Designing a minibinder against dihydroneopterin aldolase

A protein surface that mixes exposed rings with charged groups poses an awkward problem: a binder has to cover the nonpolar parts while giving partners to the polar atoms it takes out of water. This site on dihydroneopterin aldolase from Betaproteobacteria was such a surface, and the binder was a helical protein of 94 residues. All structures and binding effects described here were computed rather than measured.

Target sequence: MTALLDPRLSDCRRIFLQEFSLEASIGFHDFEKEARQRILVSVELFVPKQVSSSTRDDVQDVVDYDFIRMGVHKLTHSRHYNLQETLIDDIVRLCFEPQGVRAVRVTTQKPDVYPDCQTVGIEVFEWRPS

Starting binder: HSYEEIELEEQRRRKRNYYRMFKRFVERIEKKVEEKFTNEELKKEAEETIEELEKIVEEINQTDASDEYELKKYIYEARLAAYELEFLARLAEQ

Co-folded model of the target and the binder:
């Protein structure tokens, strides 16, 4: 939410997936390699309004949600990740495959680590690389 | 299907995955202890911790999948026992 107040993003729409739940092979401990864990992934794409408006009243905007969702699913089923940091970096790369994305925010969470925490996780914000 | 049924299925899958995780780990570490541990004191400590972990795995199995706090409690206890076993296995390799 606060990112749209940044002058560099004030001309953008925020397109997002909120706490997409999936099962991932993740963690560096040996027992974590025996089965998948529930993780939550959130993705925010910041797209300039001109790109999303003037080129499209069309089905590709709907497909962008599917592209990200399916891409995250494929990443988490392609390999074991020892670190959340490695997974989140791969998700960031995925999010920049569409041409119009100026910036992204990605969050990964492990909700099952502690009984007295709702969740733990990491979050990055990245500008499209030059 | 209702949103309630979808949520219940996700909770059951979550529980099943953690049960499977620790049950498979127990099977693997039991074999390692039997075959690779030569130090009697380490072997005894590992066997005691395996017995503890097996009890916790059964508690996971018996915990209702919708009881998130209780399930997370047993998952955490299983993680602590597994950490101890990983540590003991590392010592046994030295």
């Amino acid at each position: 939410m606060t990112a749209l107040l940044d002058p560099r993003l004030s001309d953008c729409r925020r397109i997002f997936l909120q706490e997409f739940s999936l099962e991932a092979s993740i963690g560096f401990h040996d027992f974590e390699k025996e089965a998948r864990q529930r993780i939550l992934v959130s993705v925010e794409l910041f797209v300039p309004k001109q790109v999303s408006s003037s080129t499209r009243d069309d089905v590709q905007d709907v497909v962008d949600y599917d592209f990200i969702r399916m891409g995250v699913h494929k990443l988490t089923h392609s390999r074991h990740y020892n670190l959340q940091e490695t997974l989140i970096d791969d998700i960031v790369r995925l999010c920049f495959e569409p041409q119009g994305v100026r910036a992204v925010r990605v969050t990964t969470q492990k909700p099952d680590v502690y009984p007295d925490c709702q969740t733990v996780g990491i979050e990055v914000f990245e500008w499209r690389p030059s | 299907h209702s949103y309630e049924e979808i949520e219940l299925e996700e909770q059951r899958r979550r529980k099943r995955n953690y049960y499977r995780m620790f049950k498979r780990f127990v099977e693997r570490i039991e074999k390692k202890v039997e075959e690779k541990f030569t130090n009697e004191e380490l072997k005894k400590e590992a066997e005691e911790t395996i017995e503890e972990l097996e009890k916790i795995v059964e508690e996971i199995n018996q915990t209702d999948a919708s009881d998130e706090y209780e399930l997370k409690k047993y998952i955490y206890e299983a993680r602590l026992a597994a950490y101890e076993l990983e540590f003991l296995a590392r010592l046994a390799e030295q």

The site included the target's His29 to Arg38, with Phe31 set among acidic residues, a loop around Asp112 and Pro115, and Glu23 on a strand. The binder met it with its first and third helices. Each mutant was built on the working design, the best found up to that point.

In the R14D+M21L mutant, the binder's predicted hold on the target was much weaker. In the first helix, binder Arg14 had formed a salt bridge with target Asp112 while lying near the like charge of Arg38. Aspartate reversed this arrangement, pairing with Arg38 but facing Asp112. Binder Leu21 kept methionine's contacts with target Phe31 and Ala35 but lost Glu32, and binder Tyr18 lost its hydrogen bond to Asp112. Either replacement could have been responsible.

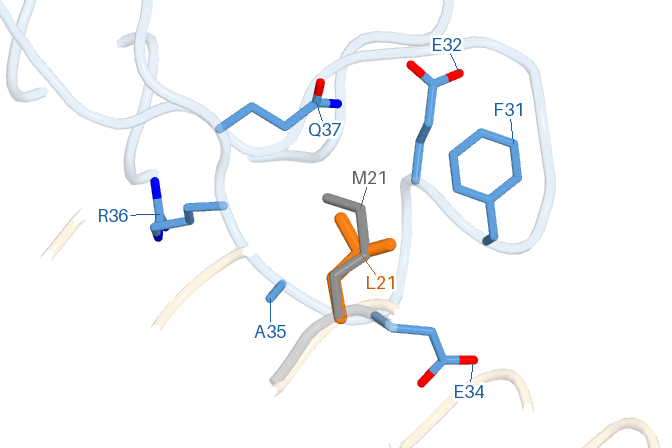
M21L near target Phe31, Glu32 and Ala35, with the old side chain gray, the new one orange and target residues blue. Throughout, dashed lines are the polar contacts of just the one model drawn; only those that persist from model to model count as bonds in the text.

The complex with the K73R+A82H mutant was predicted to be far less tight than with the working design. In the third helix, binder Lys73 had only grazed target Pro115, whereas Ala82 had rested against Phe31. The mutant could not be placed reliably, so its contacts were unknown. A histidine ring may not have fitted where a methyl group had been, although K73R was not tested separately.

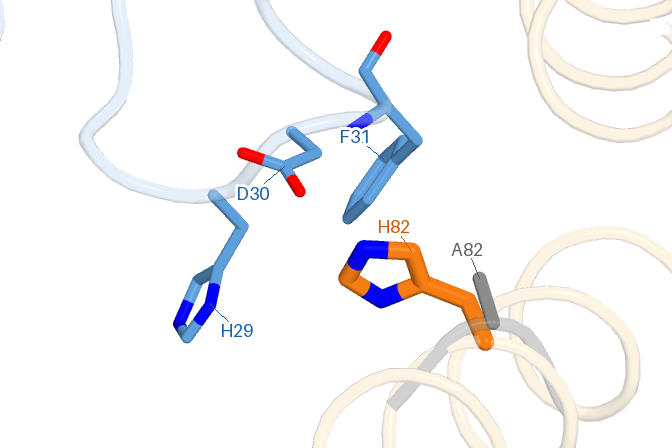
A82H with target His29, Asp30 and Phe31.

The R20L+Y69Q mutant was predicted to bind more avidly than the working design. Binder Arg20 had made no stable contact, and leucine only brushed target Ala35. In the third helix, Gln69 exchanged tyrosine's packing on target Pro115 for a hydrogen bond to that residue's backbone. An amide suits an exposed loop carbonyl, which offered a plausible explanation, though the leucine might also have helped. Both replacements were carried forward.

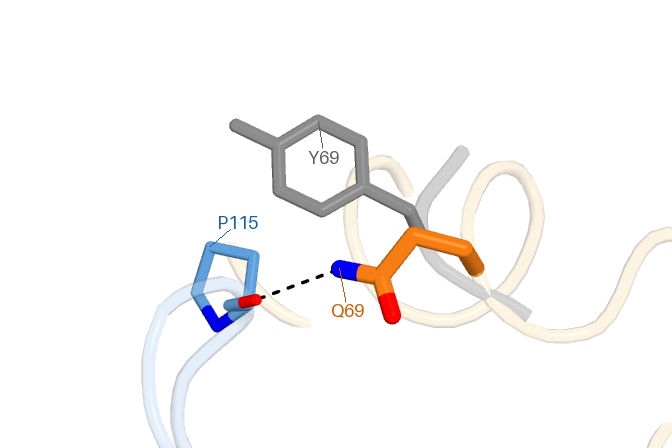
Y69Q beside target Pro115.

The R13N+Y83W mutant was predicted to bind about as tightly as the new working design. The short Asn13 gave up the binder's salt bridge to target Glu23, and Trp83, in the third helix, kept tyrosine's contact with target His29 but not Phe31. Elsewhere, binder Asn17 gained packing on target Arg36, and binder Arg79 bonded to the backbone of Asp112. The losses may have been minor or offset by these gains, and the working design stayed as it was.

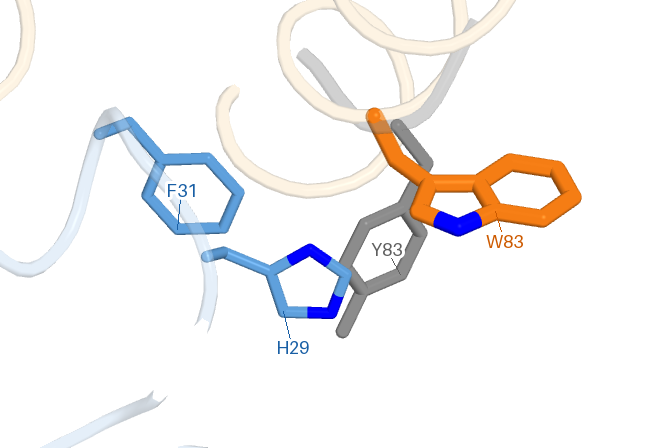
Y83W with target His29 and Phe31.

With Y83F+E86Q, the modelled hold on the target was weaker. Binder Phe83, like tryptophan before it, touched target His29 but not Phe31. Binder Gln86 kept glutamate's hydrogen bonds to the backbone of target Asp30 and Phe31 and removed a like charge near Asp30, but lost the bond to His29. Since losing the Phe31 contact from position 83 had been tolerated before, the His29 bond was the likelier cause, though neither replacement was isolated.

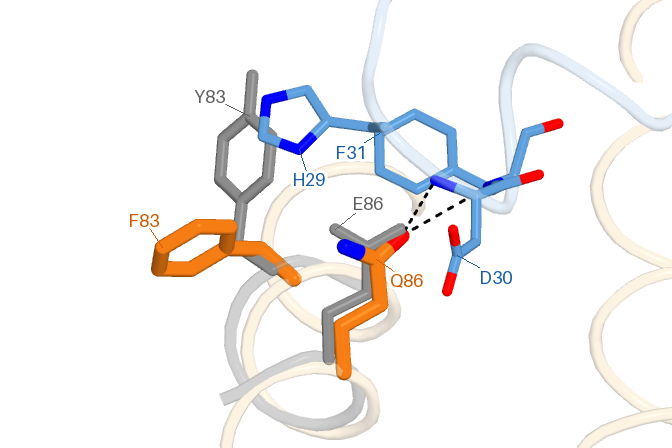
Y83F+E86Q with target His29, Asp30 and Phe31.

The Y18W+F25M mutant formed a complex predicted to be less tight than that of the working design. In the first helix, Trp18 still lay against target Gln37 and Asp112, but the hydrogen bond that tyrosine had made to Asp112 was gone, as was the salt bridge from binder Arg14. Binder Met25 reached target Phe31 but, unlike phenylalanine, missed Asp30. Poorer pairing with Asp112 and reduced packing could both have contributed.

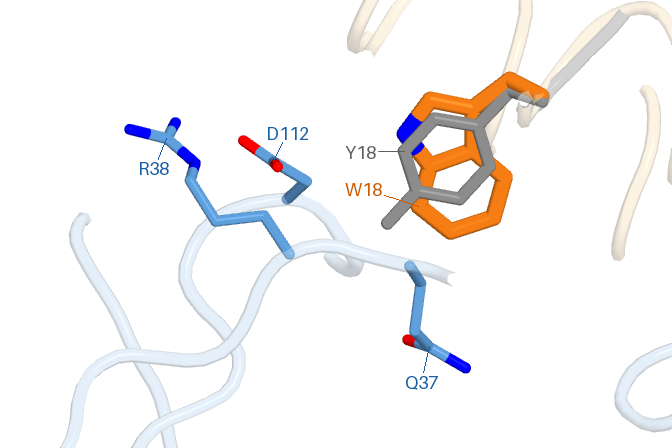
Y18W with target Gln37, Arg38 and Asp112.

The E68K+Y76E mutant was expected to bind far less avidly than the working design. Binder residue 68 hardly met the target in either form. Binder Tyr76, however, had covered target Tyr114 and Pro115 from the third helix, and glutamate retained only Pro115. Binder Tyr18 and Gln69 also lost their hydrogen bonds to this loop. A carboxylate is a poor cover for rings, which probably mattered, although the charge reversal at 68 could have added to the loss.

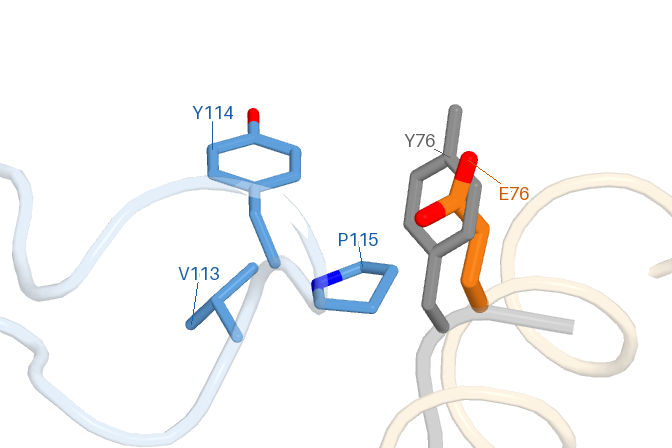
Y76E with target Val113, Tyr114 and Pro115.

For M21I+E86W, predicted binding was much weaker than for the working design, and no dependable bound arrangement emerged. Binder Met21 had fitted against target Phe31, Glu32 and Ala35, while Glu86 had hydrogen-bonded to His29 and the adjacent backbone. Isoleucine branches close to the main chain and lacks methionine's reach, and tryptophan is bulky and cannot accept hydrogen bonds as a carboxylate does. Either might have disturbed the fit.

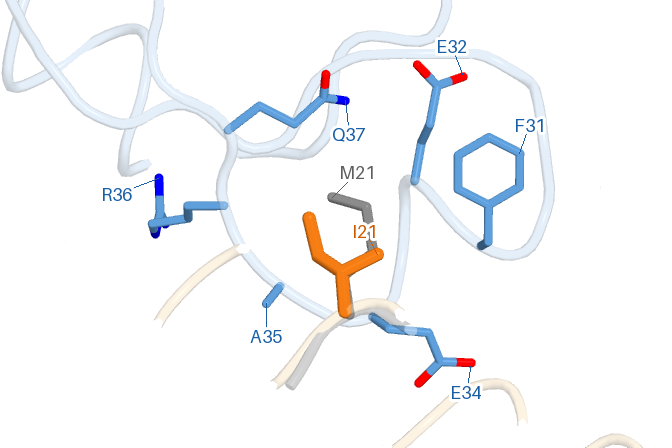
M21I with target Phe31, Glu32 and Ala35.

In the K72E+R79K mutant, the computed hold on the target was far weaker. From the third helix, Lys72 had donated hydrogen bonds to the backbone of target Pro111, Tyr114, Cys117 and Gln118. Glutamate cannot serve carbonyl oxygens in this way, and it was left just skimming Pro115. Binder Lys79 stayed on target Phe31 and bonded to the Asp112 backbone, but lacked arginine's salt bridge to Glu32. The emptied loop was a likely cause, with position 79 perhaps sharing the blame.

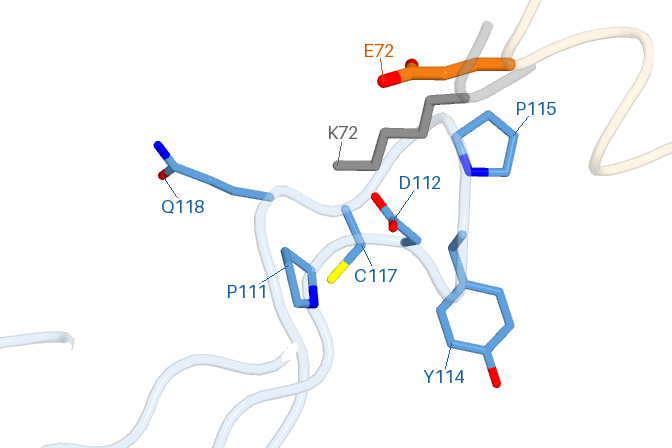
K72E with the target loop at Pro111, Asp112, Tyr114, Pro115, Cys117 and Gln118.

The complex with M21K+E86F was predicted to be much less tight than with the working design, and its geometry was too uncertain to interpret. Binder Lys21 would have brought a charge to methionine's largely nonpolar seat by target Phe31 and Ala35, while Phe86 could offer none of glutamate's hydrogen bonds. Both positions had now changed repeatedly in poorer mutants, though never alone.

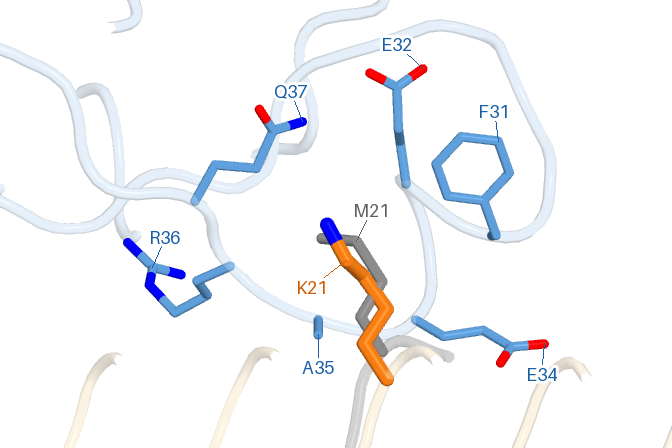
M21K with target Phe31, Glu32 and Ala35.

The E10Q+A82G mutant was expected to bind more avidly than the working design. Binder Glu10 had made no lasting contact, and glutamine lightly touched target Ser21 and Glu23. Gly82 had less contact with target Phe31 than alanine had. Elsewhere, binder Glu68 gained a salt bridge to target Arg38, and binder Arg14 and Asn17 packed on Arg38 and Arg36, respectively, while Gln69 lost its bond to Pro115 and Glu86 its bond to the Phe31 backbone. Removing an acid near Glu23, or making room beside Phe31, may have let the binder settle differently. Both replacements entered the working design.

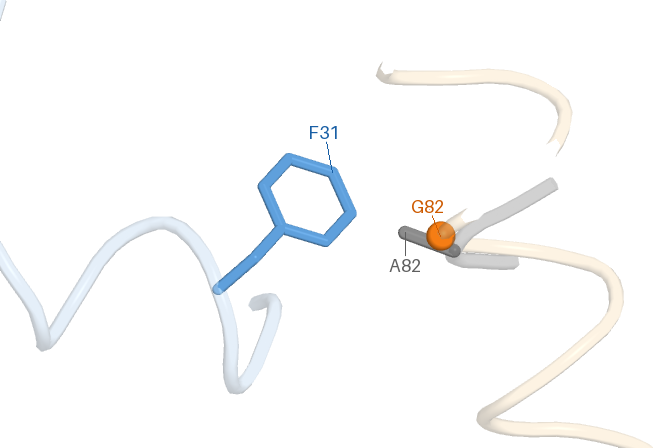
A82G beside target Phe31.

The E59Q+Q62G mutant was predicted to bind about as tightly as this updated working design. Both positions lay in the binder's second helix, without stable target contacts before or after, which probably explained the indifference. Neither replacement was kept.

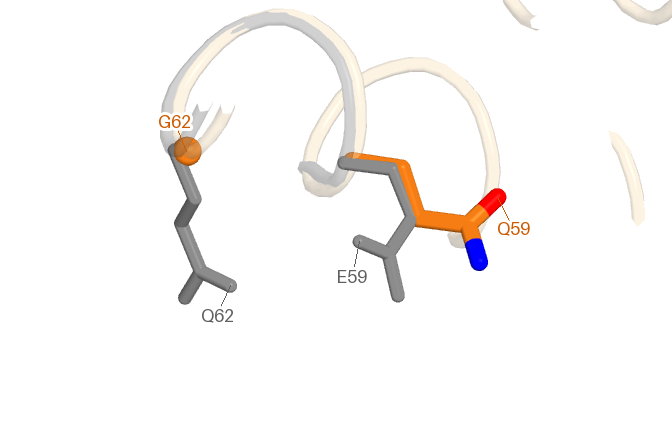
E59Q+Q62G, with no target residue near enough to be drawn.

With R13Q+E68T, the modelled hold on the target was essentially unchanged. Binder Gln13 lay against target Glu23 as arginine had. Thr68 gave up the recently gained salt bridge to target Arg38, suggesting that this ion pair contributed little, as is common where water competes for the charges. The working design was retained.

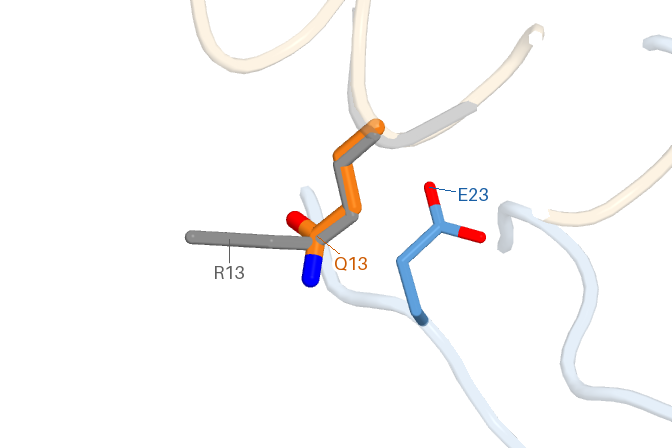
R13Q beside target Glu23.

The I6R+K55A complex was computed to be about as tight as that of the working design. Binder residue 6, in the first helix, and residue 55, in the second, stayed clear of the target in both forms. Moving charge around away from the interface apparently did little, and the pair was not adopted.

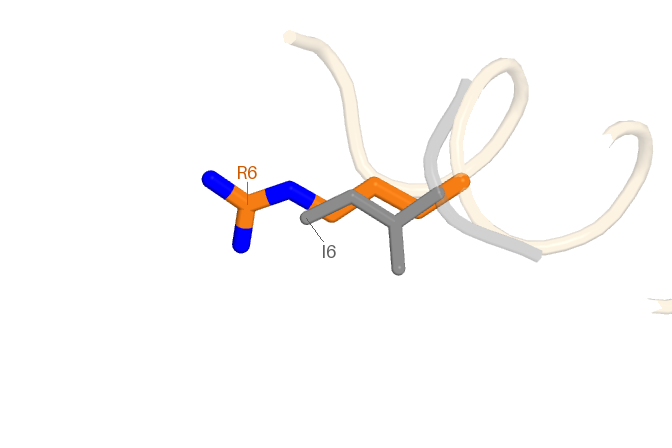
I6R, with no target residue within drawing distance.

The R13Q+E52Q mutant was expected to bind about as well as the working design and was also set aside. Binder Gln13 again packed on target Glu23, residue 52 in the second helix remained out of contact, and binder Glu86 regained its bond to the Phe31 backbone. Together with the earlier asparagine, this suggested that position 13 did not need a positive charge.

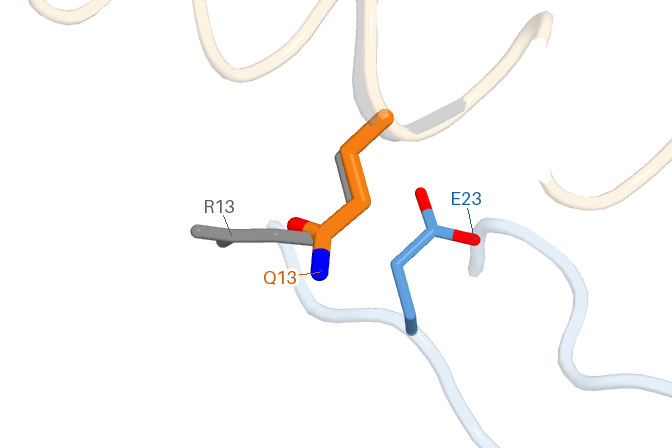
R13Q with target Glu23.

The R14P+R79K mutant was predicted to bind far less tightly than the working design. Binder Pro14 lost the salt bridge to target Asp112, and proline also tends to distort a helix. Binder Arg79 had by now been packing on target Phe31 and Val113, pairing with Glu32, and hydrogen-bonding to Gln37 and the Asp112 backbone. Lysine kept only Phe31, presumably because a single amino group could not span partners as the broad guanidinium did. Either replacement could have accounted for the drop.

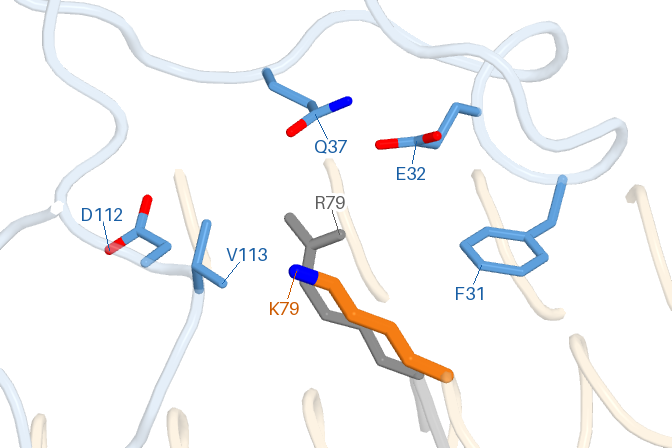
R79K with target Phe31, Glu32, Gln37, Asp112 and Val113.

In the Q10N+R28N mutant, the predicted hold on the target was about the same. The shorter Asn10 lost glutamine's faint contacts, and Asn28, also in the first helix, replaced a salt bridge to target Glu34 with a hydrogen bond. Neutral amides seemed adequate at both positions, but the working design was left unchanged.

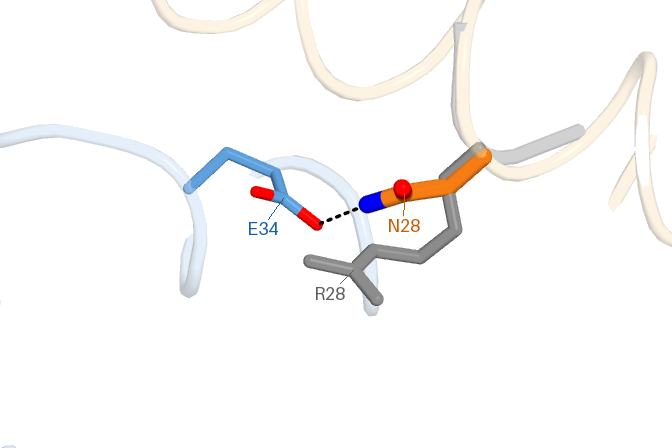
R28N beside target Glu34.

The best design overall therefore carried E10Q+R20L+Y69Q+A82G. It was predicted to bind better than the starting binder, with a confidently modelled interface.

Final binder: HSYEEIELEQQRRRKRNYYLMFKRFVERIEKKVEEKFTNEELKKEAEETIEELEKIVEEINQTDASDEQELKKYIYEARLAGYELEFLARLAEQ

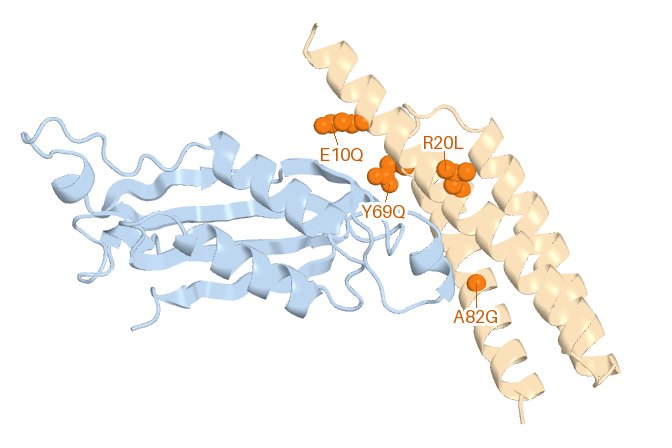
The final complex, with the target pale blue, the binder pale orange and side chains that differ from the start as orange spheres.

Because replacements came in pairs, the lessons for single positions remained inferences. Around target Phe31, the predictions favored a flexible, nonpolar Met21 and an aromatic Phe25, alongside the untested Phe22, with a very small residue at 82, tyrosine or tryptophan at 83, and Glu86 to accept hydrogen bonds from His29 and the nearby backbone. At the target's Asp112 loop, they favored Arg14 and Tyr18 for the carboxylate, Lys72 for the backbone carbonyls, Tyr76 over Tyr114 and Pro115, and Arg79 to bridge across to Glu32. Gln10, Leu20 and Gln69 accompanied the gains, while positions 13, 28 and 68 and the second-helix positions tried accepted neutral substitutes. The predictions argued against acids at binder positions 14, 72 and 76, proline at 14, lysine at 79, branched or charged residues at 21, and bulky rings at 82 or 86.